Reshaping a minibinder against a bacterial PIN domain protein

The binder covers a mixed surface on its target, a bacterial PIN domain-containing protein. Helices and loops there present a cluster of phenylalanines, some small polar side chains and several lysines. The binder, a 79-residue miniprotein, meets them with its strands and connecting loops.

Target sequence: MRVMLDTNIFISVIFFPSIQTRAFIKKLTDGHQIVACDYVIEELRLVTERKFPAKRKFLDRFFMELPLELVYTPKTLDIDEFPAMRDAKDLPILVTAILESVDVFVTGDKDFLVLDIDMPDIVTMAEFSEKY

Starting binder: QEIIQYEKEDEDGGFIVEFGFDEEKKQPYAAVKLEDKDGQPEFYGLTFKSSKEAEEHREKVEKMETIKEVKKWVEENEN

The two are predicted to dock like this:
Amino acid sequence: MRVMLDTNIFISVIFFPSIQTRAFIKKLTDGHQIVACDYVIEELRLVTERKFPAKRKFLDRFFMELPLELVYTPKTLDIDEFPAMRDAKDLPILVTAILESVDVFVTGDKDFLVLDIDMPDIVTMAEFSEKY
Amino acid sequence: QEIIQYEKEDEDGGFIVEFGFDEEKKQPYAAVKLEDKDGQPEFYGLTFKSSKEAEEHREKVEKMETIKEVKKWVEENEN
Repeated sequence: MRVMLDTNIFISVIFFPSIQTRAFIKKLTDGHQIVACDYVIEELRLVTERKFPAKRKFLDRFFMELPLELVYTPKTLDIDEFPAMRDAKDLPILVTAILESVDVFVTGDKDFLVLDIDMPDIVTMAEFSEKY
Repeated sequence: QEIIQYEKEDEDGGFIVEFGFDEEKKQPYAAVKLEDKDGQPEFYGLTFKSSKEAEEHREKVEKMETIKEVKKWVEENEN
């Protein structure tokens, strides 16, 4: 399956590894394709520089060692064609996931998890590990 | 270079606090993940002026048991 991760999932997996995050990554790499949009990659780089500069080498190593599919957020958004989001900053990520027809979107953000849409399947890291 | 992590949970959520040293900036740091009971994460980065200051904070965090204590500590020391 093509599995898209939000920024906070990348931060958790790369900067705060645990038994759960390692199992999640192993499951992803064993049978799925990791997808990241350019909006998320840029946000991750900015957060790393601002909050976790000591961890930049772990970020670089993660993307060097782990193949991912890079997708691009549309330059313009027609918000009337997509579900309403409480935080407008979430809309570029959601739109990209829908337009790229990703199978699963992994997030901890309740603003995404409460959406009533058929595709992508929007799940937490724990739900992904259980369901897939 | 030693990395020291504290990870605990309580009824309101959980936290991870990591103390380490930034070789490029020559500064001690703390990296913090807070996660409420709904799975909503918050992330913080702290830097310290000296190893002595960082050790004083590490000793405080070592004794913390709850997400509320860690969140208060972060808010007092952010920026």

Every structure and outcome here is a computed prediction, and none is measured. Each round makes one change to the baseline, meaning the best design so far.

Round 1. Gln40Glu puts a negative charge on the binder's fourth strand, where glutamine rests against the target's Lys110. In silico, affinity is on par with the baseline, so the change is dropped. The glutamate lies against target Gly108 and Asp109, where the like charge of Asp109 may cancel any attraction to the lysine.

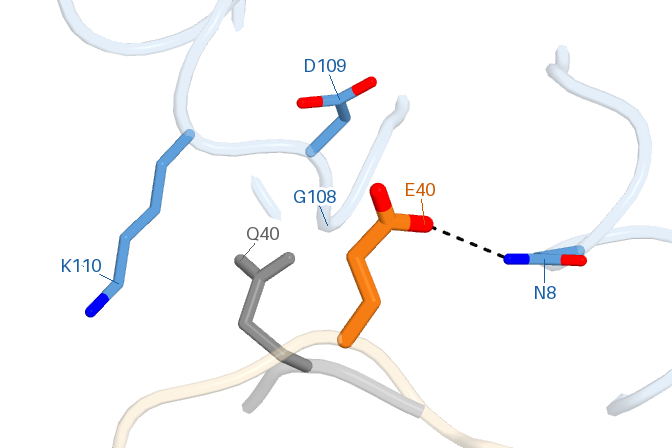
Gln40Glu near target Gly108, Asp109 and Lys110, with the old side chain gray, the new one orange and target residues blue. Each close-up shows one of several predicted models, with close polar atoms joined by dashes; some don't hold up in repeat predictions, and the text doesn't count them.

Round 2. Glu18Gln neutralizes a second-strand residue that forms a salt bridge with target Lys55. The prediction is a better binder, and this becomes the baseline. Glutamine hydrogen-bonds to Lys55 and to the backbone of target Phe15, and leans on target Phe16. Elsewhere, binder Ile3 reaches target Phe58, while binder Gln5 and Asp38 gain hydrogen bonds with target Pro17 and Lys110, respectively. An amide can both donate and accept hydrogen bonds, and probably suits this aromatic neighborhood better than a charge.

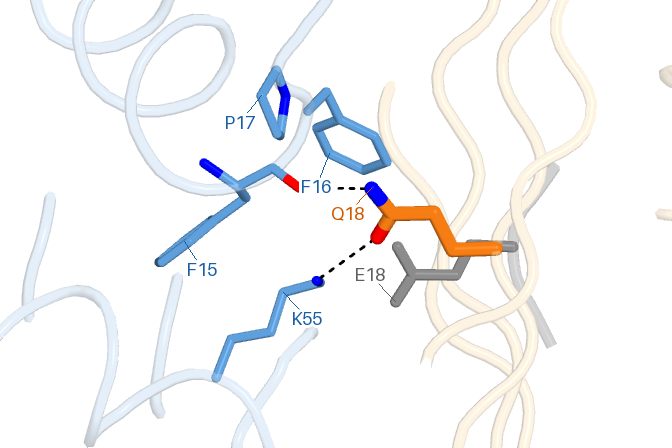
Glu18Gln with target Phe15, Phe16, Pro17 and Lys55.

Round 3. Asp22Tyr places a ring on the second strand, where aspartate touches target Ala54. Carrying it, the binder is unchanged in predicted binding, and Asp22 stays. Tyrosine also covers target Pro53, but that contact may be too exposed to matter.

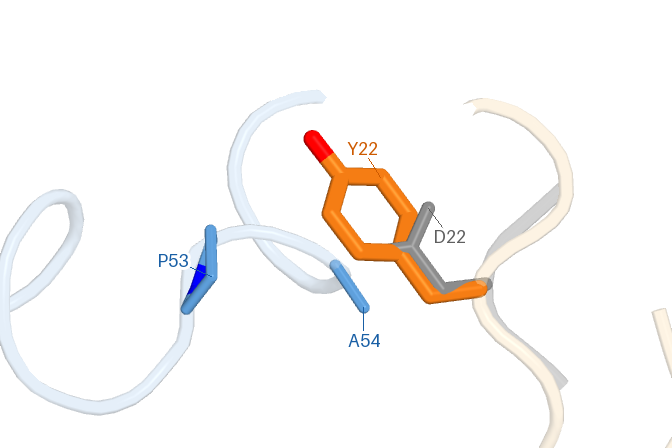
Asp22Tyr with target Pro53 and Ala54.

Round 4. Phe43Trp enlarges a fourth-strand residue that nestles among target Asn8, Ile11, Phe16 and Phe52, its backbone hydrogen-bonded to target Lys51. The variant's computed affinity decreases, so Phe43 stays. Tryptophan keeps those contacts and adds a hydrogen bond to Asn8, but binder Asp38 loses its hydrogen bond to target Lys110, and binder Gln40 leaves target Asp109. The larger ring may push the neighboring stretch of binder out of place.

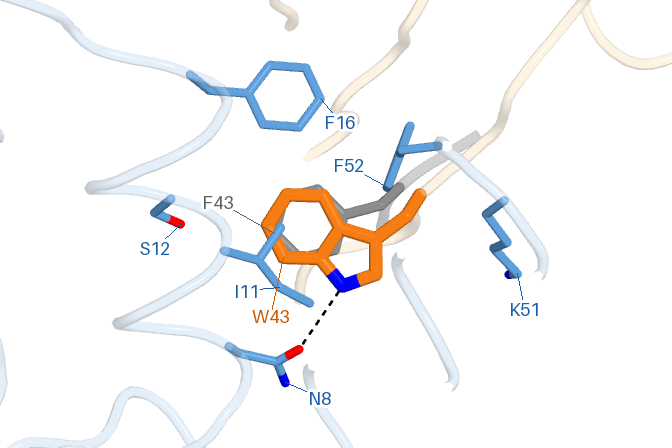
Phe43Trp among target Asn8, Ile11, Phe16, Lys51 and Phe52.

Round 5. Gln40Asp shortens and charges a side chain that now lies against target Gly108 and Asp109. The variant is expected to associate about as readily as the baseline, and is set aside. Aspartate only grazes those residues, suggesting that the glutamine's packing here is worth little.

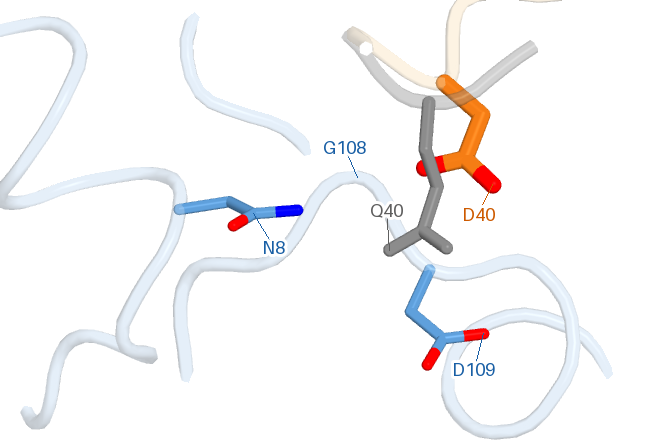
Gln40Asp with target Asn8, Gly108 and Asp109.

Round 6. Pro41Leu replaces a fourth-strand proline that just brushes target Asn8 and Ser12. In silico, affinity improves over the baseline, and the change is carried forward alongside Gln18. Leucine fits against target Asn8 and Gly108 and makes a backbone-to-backbone hydrogen bond with Gly108. Unlike proline it has a backbone NH to donate, which, together with its longer reach, plausibly explains the gain. Other contacts shift too: binder Asp36 gains a salt bridge with target Lys110, for example, while binder Ile3 slips off target Phe58.

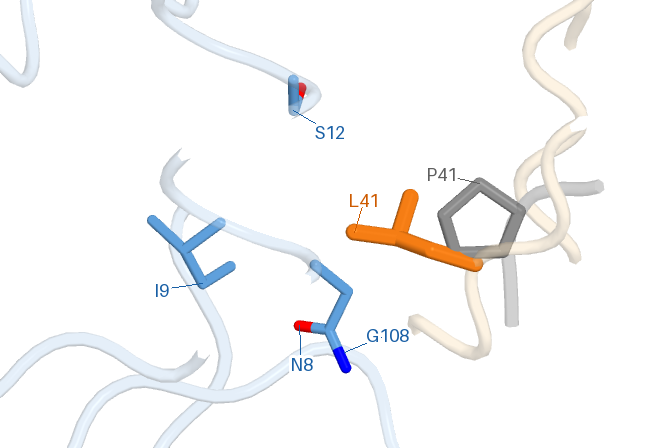
Pro41Leu with target Asn8, Ile9, Ser12 and Gly108.

Round 7. Glu35Gln removes a third-strand charge that scarcely reaches target Gln20. This is predicted to be a worse binder and is discarded. The glutamine is just as marginal a contact, so the local picture does not explain the loss. The effect may be indirect, since binder Gln40 loses a hydrogen bond to the backbone of target Gly108, although binder Ile3 regains target Phe58.

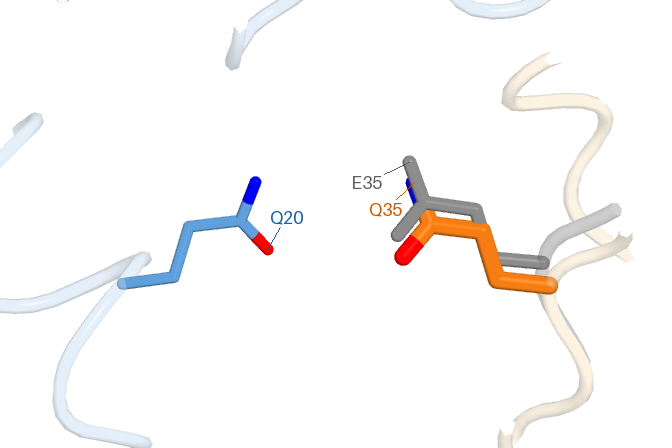
Glu35Gln with target Gln20.

Round 8. Lys33Gln alters a third-strand residue that hydrogen-bonds to target Ser12 and lies against both it and target Phe16. With this change, modelled binding is about the same, and Lys33 stays. Glutamine preserves the hydrogen bond and the Phe16 contact, so the positive charge appears dispensable.

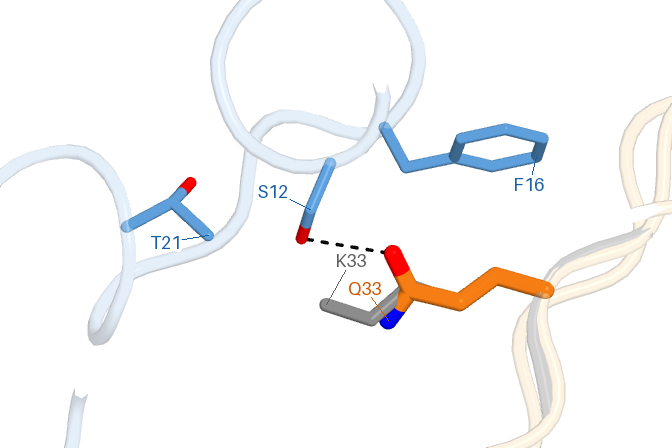
Lys33Gln with target Ser12, Phe16 and Thr21.

Round 9. Gln40Arg brings a positive charge to a position that, in the present baseline, hydrogen-bonds to the backbones of target Gly108 and Lys110 and rests on that lysine. Predicted affinity decreases, and the baseline stands. Arginine still touches Lys110 but gives up the hydrogen bonds. Losing them while placing like charges together is a likely cause.

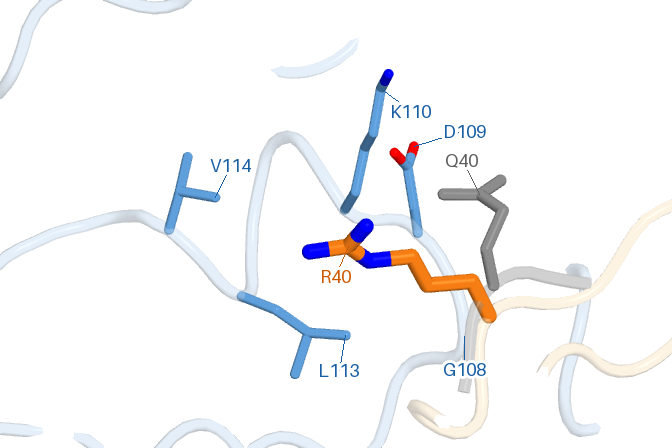
Gln40Arg with target Gly108, Asp109, Lys110 and Leu113.

Round 10. Gln40Tyr swaps the same glutamine, with its bonds to target Gly108 and Lys110, for an uncharged ring. The variant is predicted to associate about as readily as the baseline, and is not kept. Tyrosine also forfeits the hydrogen bonds, and binder Asp36 and Asp38 lose their salt bridges with Lys110. Its packing against target Lys110 and Leu113 may make up the difference.

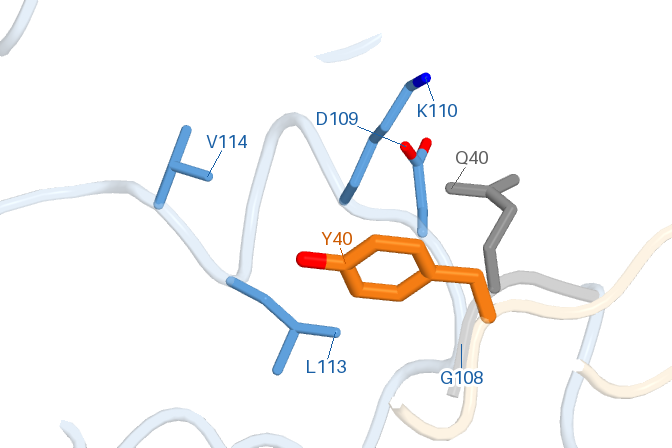
Gln40Tyr with target Gly108, Lys110, Leu113 and Val114.

Round 11. Gly45Lys adds a long side chain to the fourth strand, where glycine hardly meets target Lys51 and Phe52. Computed affinity is level with the baseline, so Gly45 stays. The new lysine lies along Lys51 and hydrogen-bonds to its backbone, a gain perhaps offset by charge repulsion and the cost of ordering a flexible side chain.

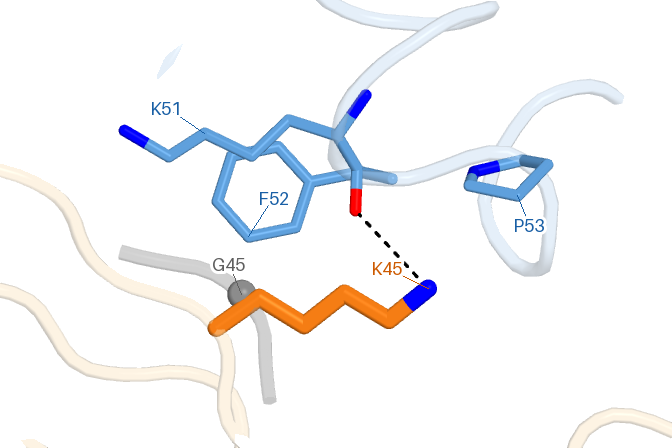
Gly45Lys with target Lys51, Phe52 and Pro53.

Round 12. Asp22Phe puts a nonpolar ring in place of the aspartate touching target Ala54. The prediction marks this as probably neutral, and it is dropped. Like tyrosine, phenylalanine spans target Pro53 and Ala54, again suggesting that extra coverage from this position earns little.

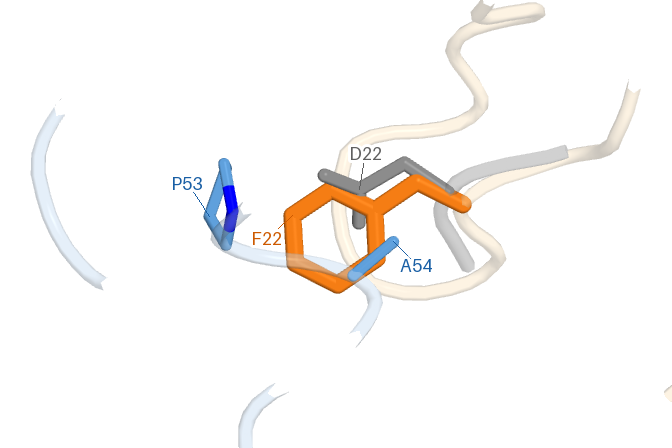
Asp22Phe with target Pro53 and Ala54.

Round 13. Asp38Tyr replaces a loop residue that sits against target Lys110 and forms a salt bridge with it. Carrying tyrosine, the binder is essentially unchanged in predicted binding, and Asp38 stays. The ring only skims target Lys110, Leu113 and Thr124. The lost salt bridge seems to contribute little, as is common when water competes for the charges.

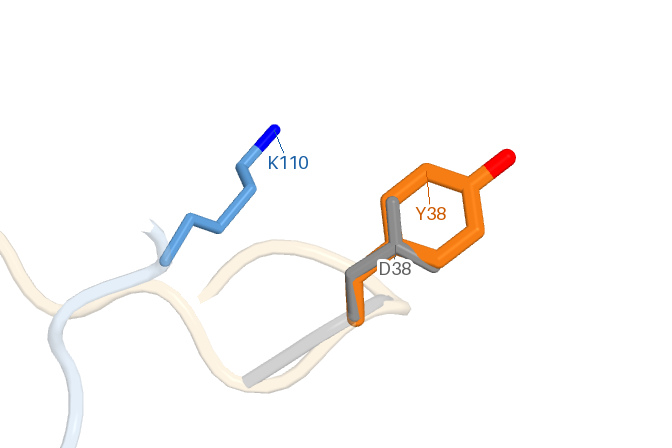
Asp38Tyr with target Lys110.

Round 14. Ile3Tyr enlarges a loop residue in faint contact with target Lys55 and Phe58. Modelled affinity is maintained, and the baseline stands. Tyrosine makes equally faint contact with target Pro17 and Lys55, so it probably sits too far out to help.

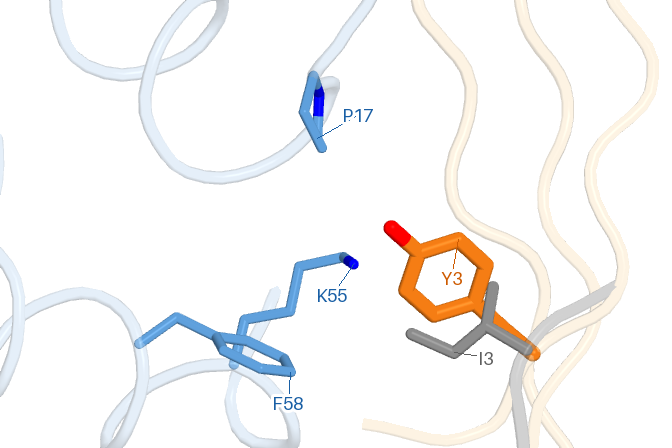
Ile3Tyr with target Pro17, Lys55 and Phe58.

Round 15. Phe43Ser substitutes a small polar side chain for the ring lying among target Asn8, Ile11, Ser12, Phe16 and Phe52. The variant is predicted to associate far less readily than the baseline, and is discarded. No reliable bound arrangement emerges, so its contacts cannot be described. Serine presumably leaves this largely hydrophobic patch unfilled, whereas tryptophan may overfill it.

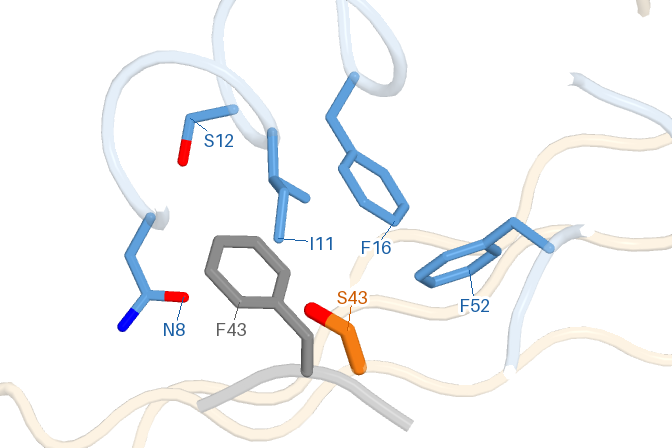
Phe43Ser with target Asn8, Ile11, Ser12, Phe16 and Phe52.

Round 16. Lys25Trp sets a bulky ring in a loop where lysine leans on target Pro53. In silico, affinity falls far below the baseline, and Lys25 stays. Tryptophan finds no lasting contact with the target, and binder Gln40 and Leu41 lose their hydrogen bonds to the target backbone around Gly108 and Lys110. The ring may shift how the whole binder sits, though the local contacts alone do not explain so large a drop.

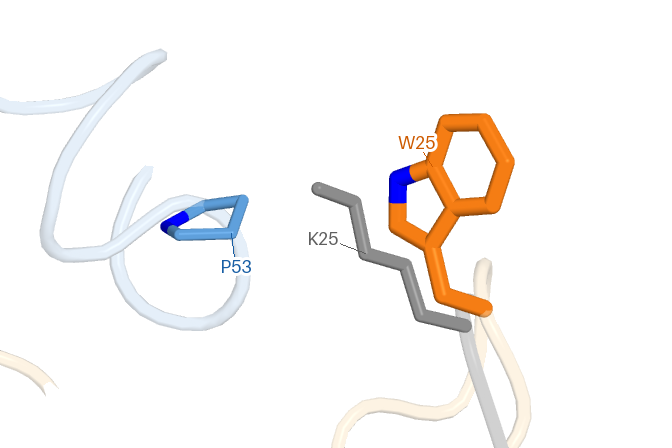
Lys25Trp with target Pro53.

The best design combines Glu18Gln and Pro41Leu. It is predicted to bind far better than the starting binder, and its interface is modelled with confidence.

Final binder: QEIIQYEKEDEDGGFIVQFGFDEEKKQPYAAVKLEDKDGQLEFYGLTFKSSKEAEEHREKVEKMETIKEVKKWVEENEN

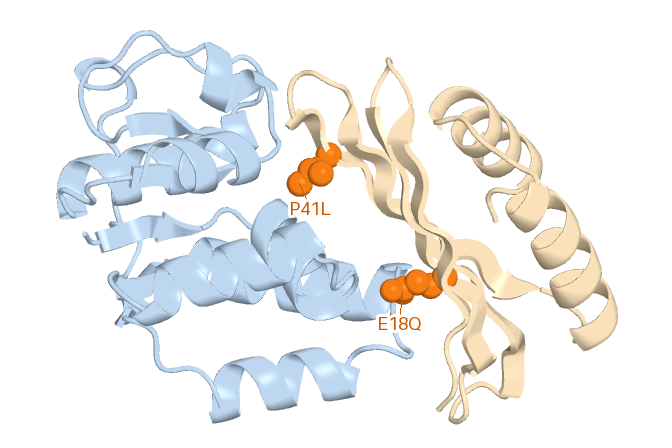
The final complex, with the target pale blue, the binder pale orange and the Glu18Gln and Pro41Leu side chains as orange spheres.

The predictions favor a binder that covers the target's Phe16 and Phe52 with well-fitted nonpolar side chains. Binder Phe43 is central, outperforming both the larger tryptophan and the smaller serine, while the untested Ile16 and Ala31 share the patch. At its border, they favor residues that combine packing with hydrogen bonds to the target's backbone: a neutral glutamine at binder position 18 for target Phe15, and leucine rather than proline at 41 for target Gly108.

They also favor keeping binder Lys25 and Glu35, and avoiding tryptophan at 25, glutamine at 35 and a positive charge at 40, beside target Lys110. Binder position 33 accepts either lysine or glutamine as a hydrogen-bond partner for target Ser12. Rings at binder positions 3, 22, 38 and 40, or lysine at 45, bring no predicted gain, so added bulk alone is not enough on this surface.